Substitutions in a minibinder against a fungal NAD-dependent epimerase/dehydratase

The starting design is an 89-residue minibinder that rests its first helix against the target, an NAD-dependent epimerase/dehydratase domain-containing protein from Dothideomycetes. Every structure and outcome described here comes from computation, and no affinity has been measured.

Target sequence: MAASDVLLLTGGTGFVGFATLKYALQKGYHVRAAVRSQAKADALHKNPVLASFADRLTTIVVPDILASNAYDEAVNGAKYIVHVASPIPQGDAMANAAVEGNTTDVEALLVKPAVQGTLNILKSAKEHLSVKRIVITSSMVTVPSFGVLAGSETTDKVYGPDDRADEISPPCPVEIVAYVQAKIAALNAGDKWAKENKPVFDVITIYPSVVGGRHDNATSVADLLATTNAAFLAVVRGQEAVETSRPHIMAVIDVDDAAEAHIESLREDVEGGQAFLLTNRGGDLAWNDAKAIVNKHFSEAVEDGRLPNNGVSEPKWWITTDGEKTEKTFGKLKSFEETIVGIVEQYLELLTKETK

Starting binder sequence: MLFYNKNPELRKLLQIYGLFLELEKLKVKKEDGNEEKMKKIIEKIEKLMPGHKAVLENIKEDGEDYTALKIYDKKTGKEVIELKRPIKN

Co-folded model of the target and the binder:
């Protein structure tokens, strides 16, 4: 790949997005990072993790990603787009709305913005003949039926990247159902748009599972736990953490593998118009397996109480997936053990800083 | 979105909703054996909610038709859960 090719990256301040930004810069890309505010732009330019790449990092502020022309300026001159940004609220905002019994139109809050956000990047890219490929982050939640995802349905089916769940029409009774529908609807809308408009660029879609690993942009334990790393650390931190962070399904991917997959999808030998399902293929993995790993690698921290390592999660509940295409294309994925070791190392580093 | 931050019963509700979506699909298809499959799904819902009865019915509300899953406490007869989805024609 040419070192001077401009890559527009959206979502570069998030967990996956920052890892993707860092990897793209390491690979020699000139990255234009689209961010929601000048404060976020300034933070990226001042970030010591990115300091050695300063000459290849530019920023552009896109404050309203739902405006019809939101990305028109950002896309100008870009050869590649890696679209990680999502308008879907995460964390406390969604939890608070559900708890308060807020029945505001969940479709208007989650589904329509997800669809519009996807269509906006595609439409802006069509106006610029320089764009050759768009890589879009979706989610593994689009692949299985909701019953399988929720654990109420069992199946012998092996899921691959070409499987797609049916849309879940409104009303959605809770935020997580709306999140799942938002991802499916956005993916379907993008597919339909591409079929109808036949742009000169192609599209590759990335379906991450539960992402874990070192968060290079984290500066506190709270930063680390604000990501899906909380699921990986739950049994290690104890039963209270399990009770508040229980995942529905055991399907995991290292953040480094997710970042690499987004950027390596830009290779010329990777055909456009396909999807990659990013799941670790460890067979009978369970969240409880983290405890044996922690005992093996961090016995001192267990003995002195920094890691209670005594949480109990429910039995394994997972989707059988076909990861052959992903590994053939991007190489062997990090093991769950490697991912846990990296997360726990960072957790202990941050914990020590905060208690001094 | 894999977390239960504030409601430990949310996972059970999501499982019941997944079963409700399956019931809806079976009702639309009108294939032989679907009624027996739906009965087994109702039994699964009742296993998730011991001491309760689950009923699938069509209702009309504000001029719109819905498929509704209603769950009642057997002791009190009180409806404790209602999930509904519009019927498409």
């Amino acid at each position: 790949m040419a070192a001077s090719d401009v890559l527009l990256l959206t979502g570069g301040t998030g967990f996956v997005g920052f890892a993707t930004l860092k990897y793209a810069l390491q690979k020699g890309y000139h990255v234009r990072a689209a961010v929601r505010s000048q404060a976020k732009a300034d933070a990226l330019h001042k970030n010591p993790v990115l300091a050695s790449f300063a000459d290849r990092l530019t920023t552009i502020v896109v404050p309203d990603i739902l405006a019809s022309n939101a990305y028109d300026e950002a896309v100008n001159g870009a050869k590649y787009i890696v679209h990680v940004a999502s308008p879907i609220p995460q964390g406390d905002a969604m939890a608070n709305a559900a708890v308060e019994g807020n029945t505001t139109d969940v479709e208007a809050l989650l589904v329509k913005p997800a669809v519009q956000g996807t269509l906006n990047i595609l439409k802006s890219a069509k106006e610029h003949l320089s764009v050759k490929r768009i890589v879009i982050t979706s989610s593994m939640v689009t692949v299985p039926s909701f019953g399988v995802l929720a654990g109420s349905e069992t199946t012998d089916k092996v899921y691959g990247p070409d499987d797609r769940a049916d849309e879940i029409s409104p009303p959605c009774p809770v935020e997580i159902v709306a999140y799942v529908q938002a991802k499916i609807a956005a993916l379907n809308a993008g597919d339909k748009w591409a079929k109808e408009n036949k742009p000169v660029f192609d599209v590759i879609t990335i379906y991450p599972s539960v992402v874990g690993g070192r968060h290079d942009n984290a500066t506190s334990v709270a930063d680390l736990l604000a990501t899906t790393n909380a699921a990986f650390l739950a049994v290690v931190r104890g039963q209270e953490a399990v009770e508040t962070s229980r995942p529905h399904i055991m399907a995991v991917i290292d953040v480094d593998d997710a970042a690499e997959a987004h950027i390596e999808s830009l290779r010329e030998d990777v055909e456009g118009g396909q999807a990659f399902l990013l799941t670790n293929r460890g067979g009978d993995l369970a969240w409880n397996d983290a405890k044996a790993i922690v005992n093996k690698h961090f016995s001192e921290a267990v003995e002195d109480g920094r890691l209670p390592n005594n949480g109990v999660s429910e039995p394994k509940w997972w989707i059988t997936t076909d990861g052959e295409k992903t590994e053939k294309t991007f190489g062997k994925l990090k093991s769950f053990e490697e991912t846990i070791v990296g997360i726990v190392e960072q957790y202990l580093e941050l914990l020590t800083k905060e208690t001094k | 979105m894999l977390f239960y931050n504030k409601n430990p019963e949310l996972r059970k509700l999501l499982q019941i909703y997944g079963l409700f979506l399956e019931l809806e699909k079976l009702k639309v298809k009108k294939e032989d054996g679907n009624e027996e499959k739906m009965k087994k799904i109702i039994e699964k819902i009742e296993k998730l909610m011991p001491g309760h009865k689950a009923v699938l019915e069509n209702i009309k509300e504000d001029g719109e038709d819905y498929t509704a899953l209603k769950i009642y406490d057997k002791k009190t007869g009180k409806e404790v859960i209602e999930l509904k989805r519009p019927i498409k024609n």

Along that helix, the binder's Leu14, Tyr17 and Leu21 meet a hydrophobic patch formed by the target's Phe146, Ile168, Pro173, Ile176 and Val177. Binder Arg11 and Lys25 form salt bridges with target Glu314 and Asp166, and the binder's third strand reaches the target loop bearing Ser169 and Pro171. Each candidate is compared with its parent, the best design so far. Substitutions always refer to the binder.

The first candidate is Q15M. Gln15 lies against the target's Ser152 and hydrogen-bonds to the backbone of Gly151. Computed binding goes up, and this becomes the parent. The binder repositions, with Met15 touching both target residues and keeping a backbone hydrogen bond to Ser152. A flexible nonpolar side chain may cover this loop at less cost than an amide that must shed water.

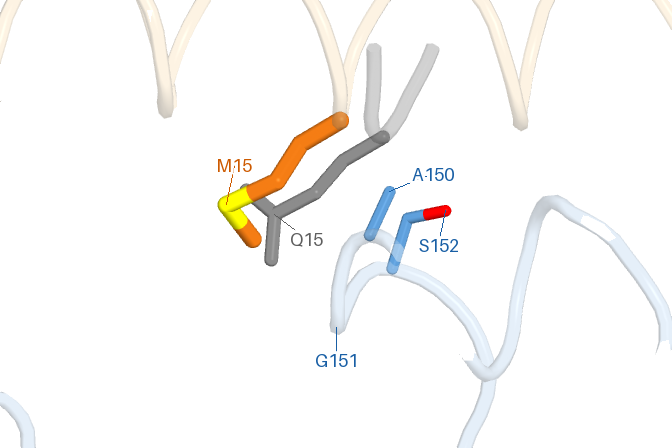
Q15M beside the target's Gly151 and Ser152, with the old side chain gray, the new one orange and target residues blue. The close-ups each come from a single predicted structure, whose polar contacts are dashed; a bond that most other predictions lack is treated as absent in the text.

R11H/M15E/Y17R alters the helix at Arg11, which pairs with target Glu314, at Met15, on the Gly151 loop, and at Tyr17, on the hydrophobic patch. It is expected to be a much weaker binder, and no reliable complex emerges. Shortening the arginine or putting charges in place of the other two could each be responsible.

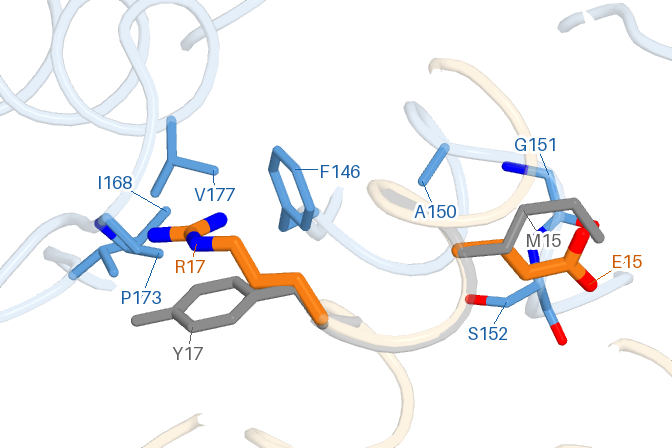
Y17R and M15E, overlaid on the parent's pose, near the target's Phe146, Gly151, Ser152 and Pro173.

L21T replaces a leucine touching the target's Phe146 and Ile168. This is predicted to be severely damaging, and the binder cannot be placed with confidence. Threonine is shorter, more polar and less suited to a helix, so it probably covers the patch poorly.

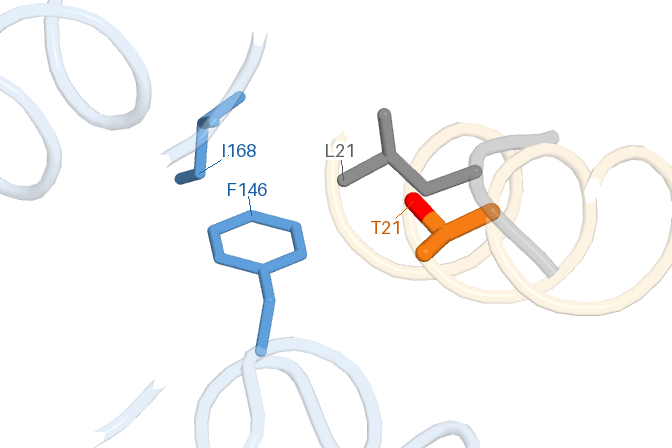
L21T with the target's Phe146 and Ile168.

L21F puts an aromatic ring in place of the same leucine. Computed binding goes down, though less steeply. Phe21 still meets Phe146 and Ile168, but binder Met15 loses its hydrogen bond and Lys25 its salt bridge. The bulkier ring may nudge the helix away from its other partners.

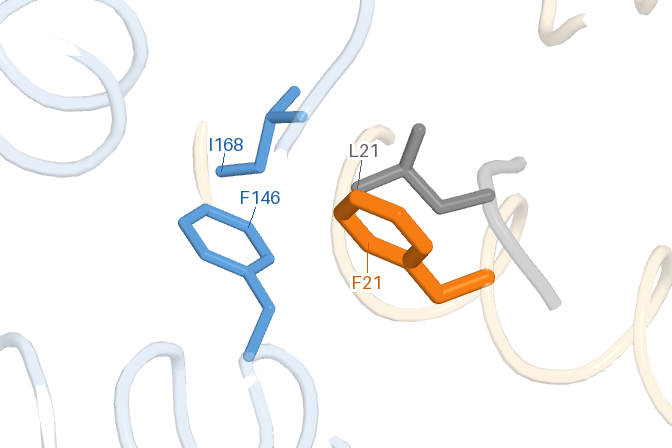
L21F with the target's Phe146 and Ile168.

In the third strand, R85Q replaces an arginine that hydrogen-bonds to both the backbone and side chain of target Ser169. The change is predicted to be advantageous and is carried forward. Gln85 keeps only the backbone bond, while the binder resettles, bringing its Leu10 to target Val174, Tyr17 to Ile168 and Leu83 to Pro173. The shorter, neutral side chain may allow this hydrophobic packing, although some other contacts are lost.

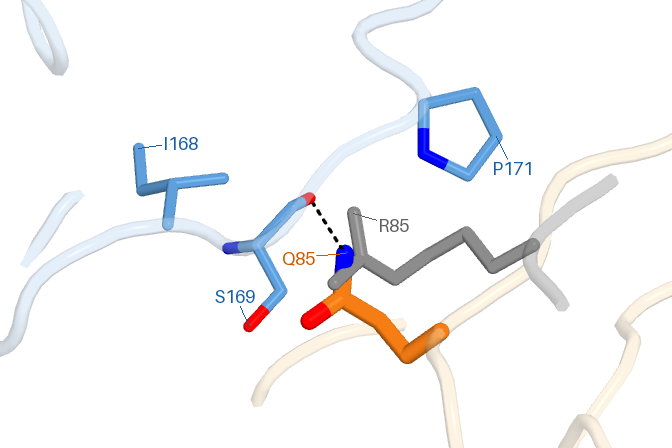
R85Q near the target's Ile168, Ser169 and Pro171.

L2H/F3L/K6N changes the N-terminal loop, where Leu2, Phe3 and Lys6 touch the target's His248, Gly91 and Thr244, respectively. It is predicted to be tolerated without benefit, so the parent stays. His2 only grazes target Arg246, Leu3 finds Ile176, and Asn6 hydrogen-bonds to the backbone at Val242 and Ser245. The loop seems able to trade one set of contacts for another.

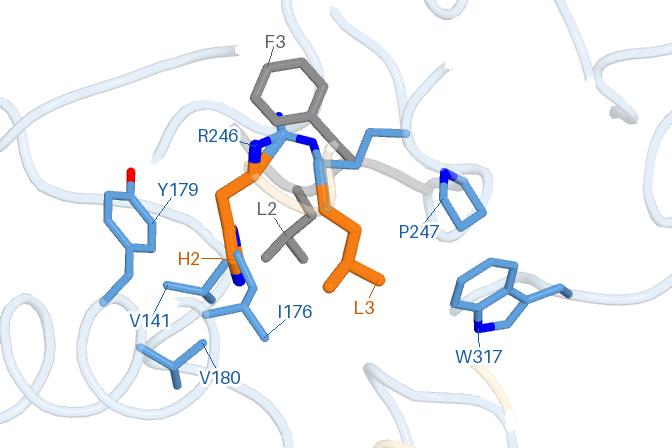
F3L and L2H near the target's Ile176, Arg246 and Pro247.

Next is Y4F/R11I/Y17L. Tyr4 sits against target Ser245 and Arg246, Arg11 pairs with Glu314, and Tyr17 spans the hydrophobic patch. Computed binding falls sharply, leaving no trustworthy pose. Losing the charge at 11 or the broad ring at 17 is a plausible cause, but the effects cannot be separated.

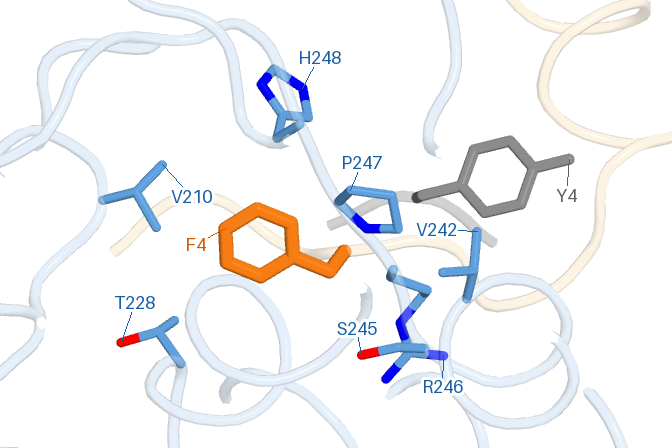
Y4F, overlaid on the parent's pose, near the target's Ser245, Arg246 and Pro247.

L21G removes the side chain that rests on target Phe146. The candidate is expected to be a far weaker binder, and its placement is uncertain. Glycine likely bares the patch and loosens the helix. With the threonine and phenylalanine results, this suggests that the site needs leucine's size as well as its nonpolar character.

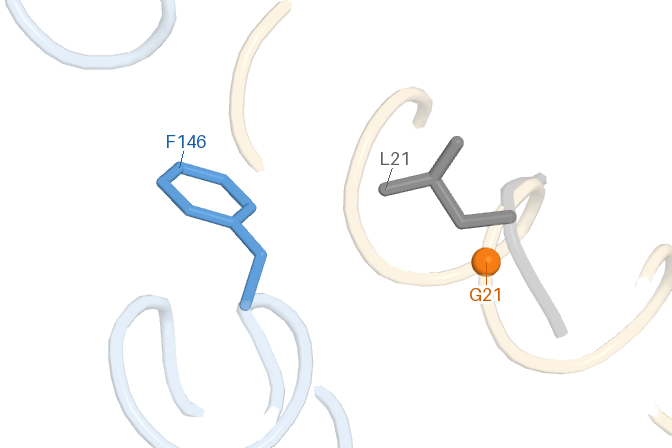
L21G with the target's Phe146.

F3K/K6R/N7S covers the end of the loop and the start of the helix. Phe3 touches target Gly91, Lys6 touches Thr244, and Asn7 has no consistent partner. This is expected to be a stronger binder and becomes the parent. In an adjusted pose, Arg6 forms salt bridges with target Glu240 and Glu243, Ser7 hydrogen-bonds with the backbone at Glu243 and Ser245, and Lys3 makes no lasting contact. Anchoring to this acidic stretch may explain the gain, though no substitution is tested alone.

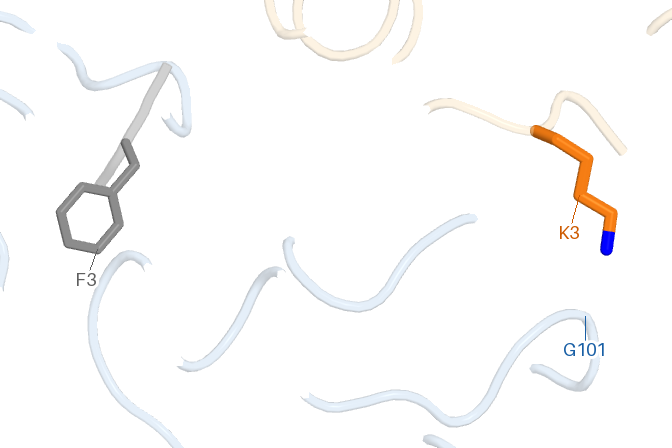
F3K near the target's Gly101, with the earlier binder overlaid on the new pose.

S7G/R11I/L19K replaces Ser7, bonded to the target backbone, Arg11, paired with Glu314, and Leu19, which touches Ser152. It is predicted to be highly damaging. The binder moves, and although Lys19 gains a hydrogen bond to Ser152, Gly7 loses the one to Ser245. Ile11 cannot form a salt bridge, and those of binder Arg6 also disappear. Together these polar losses probably outweigh the new bond.

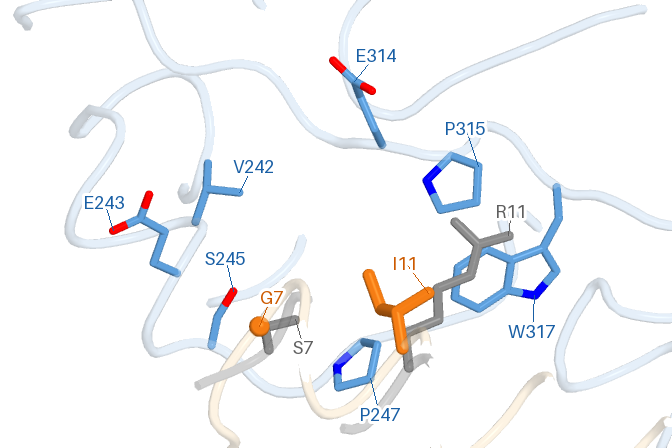
R11I and S7G near the target's Glu243, Ser245, Glu314 and Trp317.

L10F enlarges a leucine nestled among the target's Val174, Ile176 and Pro247. Computed binding drops a long way. Phe10 keeps the same neighbors, but binder Arg6 parts from both glutamates. The ring may be too large to let the start of the helix sit as before.

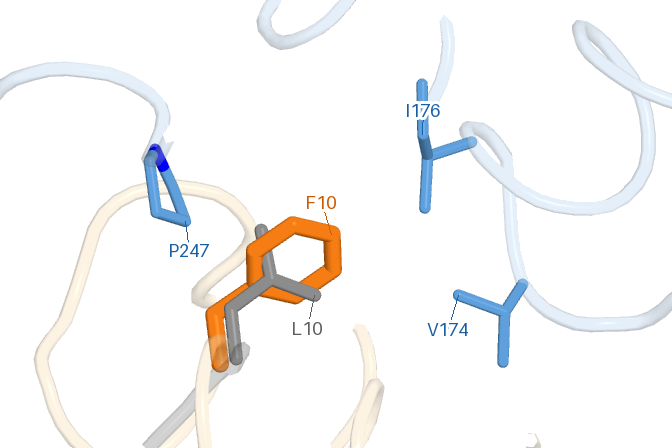
L10F among the target's Val174, Ile176 and Pro247.

R11Y changes only the arginine, which lies along target Pro247 and Trp317 and pairs with Glu314. The result is expected to be a much weaker binder. Tyr11 touches Pro247, Pro315 and Trp317, but the binder is displaced and loses the salt bridges at both 11 and 6. Nonpolar contact apparently cannot replace a long, positively charged side chain here, which fits the earlier candidates carrying histidine or isoleucine.

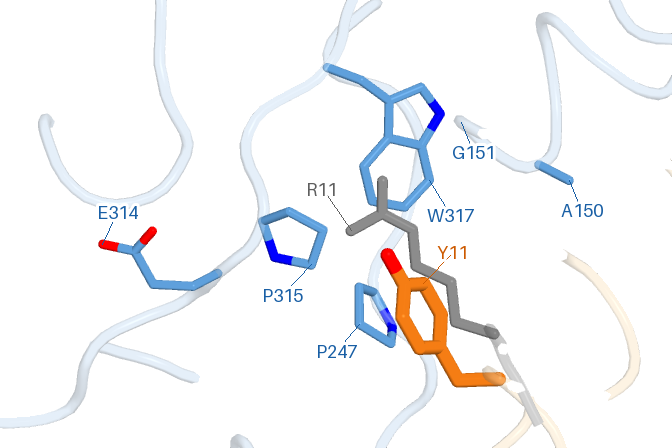
R11Y near the target's Pro247, Glu314, Pro315 and Trp317.

In M1S/Y4F/K84Q, the original Met1 touches target Pro173, Tyr4 meets Val174 and hydrogen-bonds to Glu175, and Lys84 touches Pro171. Computed binding is essentially unchanged, and the parent is kept. Ser1 brushes target Glu100, Phe4 moves to Val99, and Gln84 stays on Pro171. The tyrosine's hydrogen bond appears dispensable, at least in this combination.

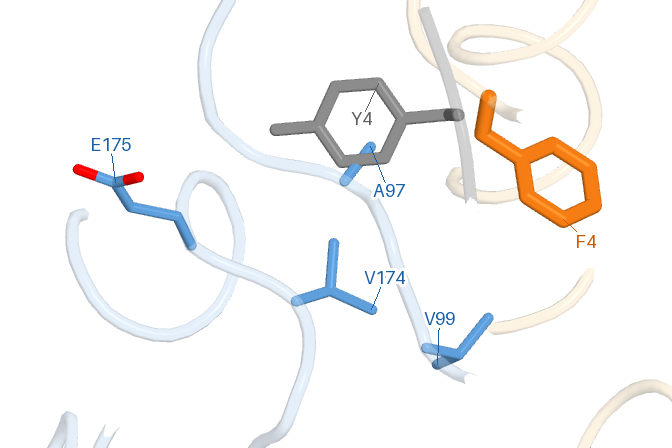
Y4F near the target's Val99, Val174 and Glu175.

N5S changes a loop residue with no regular target partner. It is predicted to be neutral and is not adopted. Ser5 likewise stays clear of the target, which probably explains the indifference.

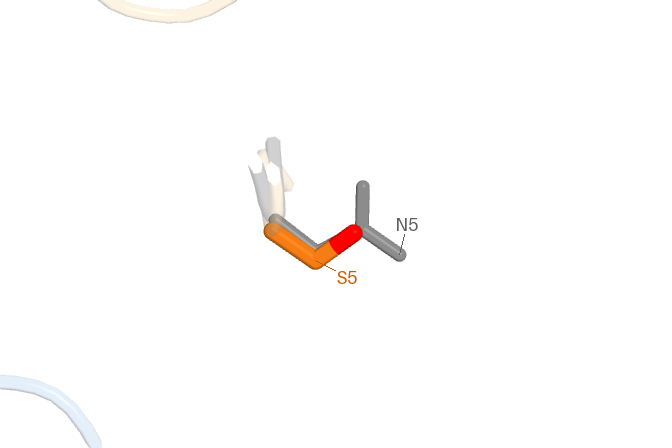
N5S, with no target residue close enough to be drawn.

K25R swaps the lysine paired with target Asp166 for another basic residue. It is predicted to be tolerated, with no gain, so Lys25 stays. Arg25 holds no persistent contact, suggesting that this salt bridge contributes little.

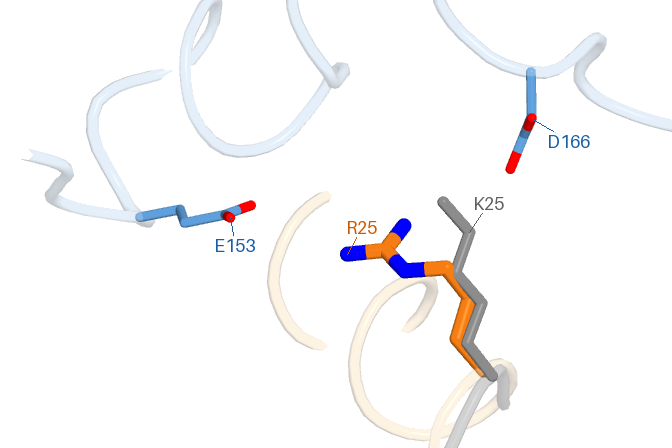
K25R near the target's Glu153 and Asp166.

The best design overall carries F3K/K6R/N7S/Q15M/R85Q. It is expected to be a much stronger binder than the starting design, and its interface is predicted with confidence.

Final binder sequence: MLKYNRSPELRKLLMIYGLFLELEKLKVKKEDGNEEKMKKIIEKIEKLMPGHKAVLENIKEDGEDYTALKIYDKKTGKEVIELKQPIKN

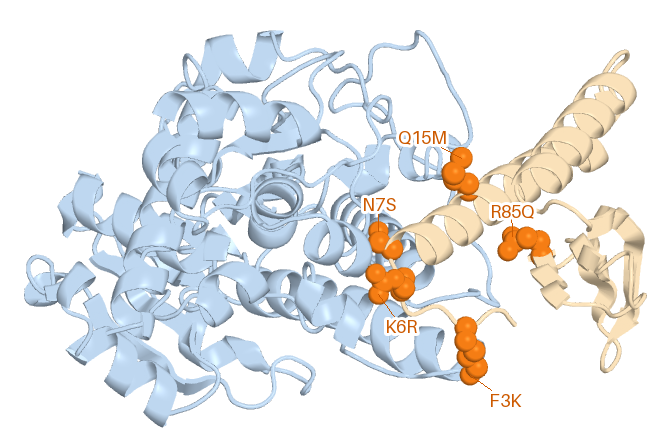
The final complex, with the target pale blue, the binder pale orange and the side chains that differ from the start as orange spheres.

For this target, the predictions favor a helix with closely fitted hydrophobic side chains and polar anchors near its start. Leucine is preferred at binder position 21, against target Phe146 and Ile168, and at position 10, among Val174, Ile176 and Pro247. Leu14 and Tyr17 complete that face, although neither is varied alone. Position 11 favors arginine to reach target Glu314, position 15 methionine over glutamine on the Gly151 loop, and position 85 glutamine over arginine beside Ser169. Arg6 and Ser7, introduced together with Lys3, suit the target's stretch from Glu240 to Ser245.

The predictions allow more freedom at binder positions 1 to 5, 25 and 84. They argue against phenylalanine at 10 or 21, small residues at 21, removing the charge at 11, and any change that pulls Arg6 away from the target's glutamates.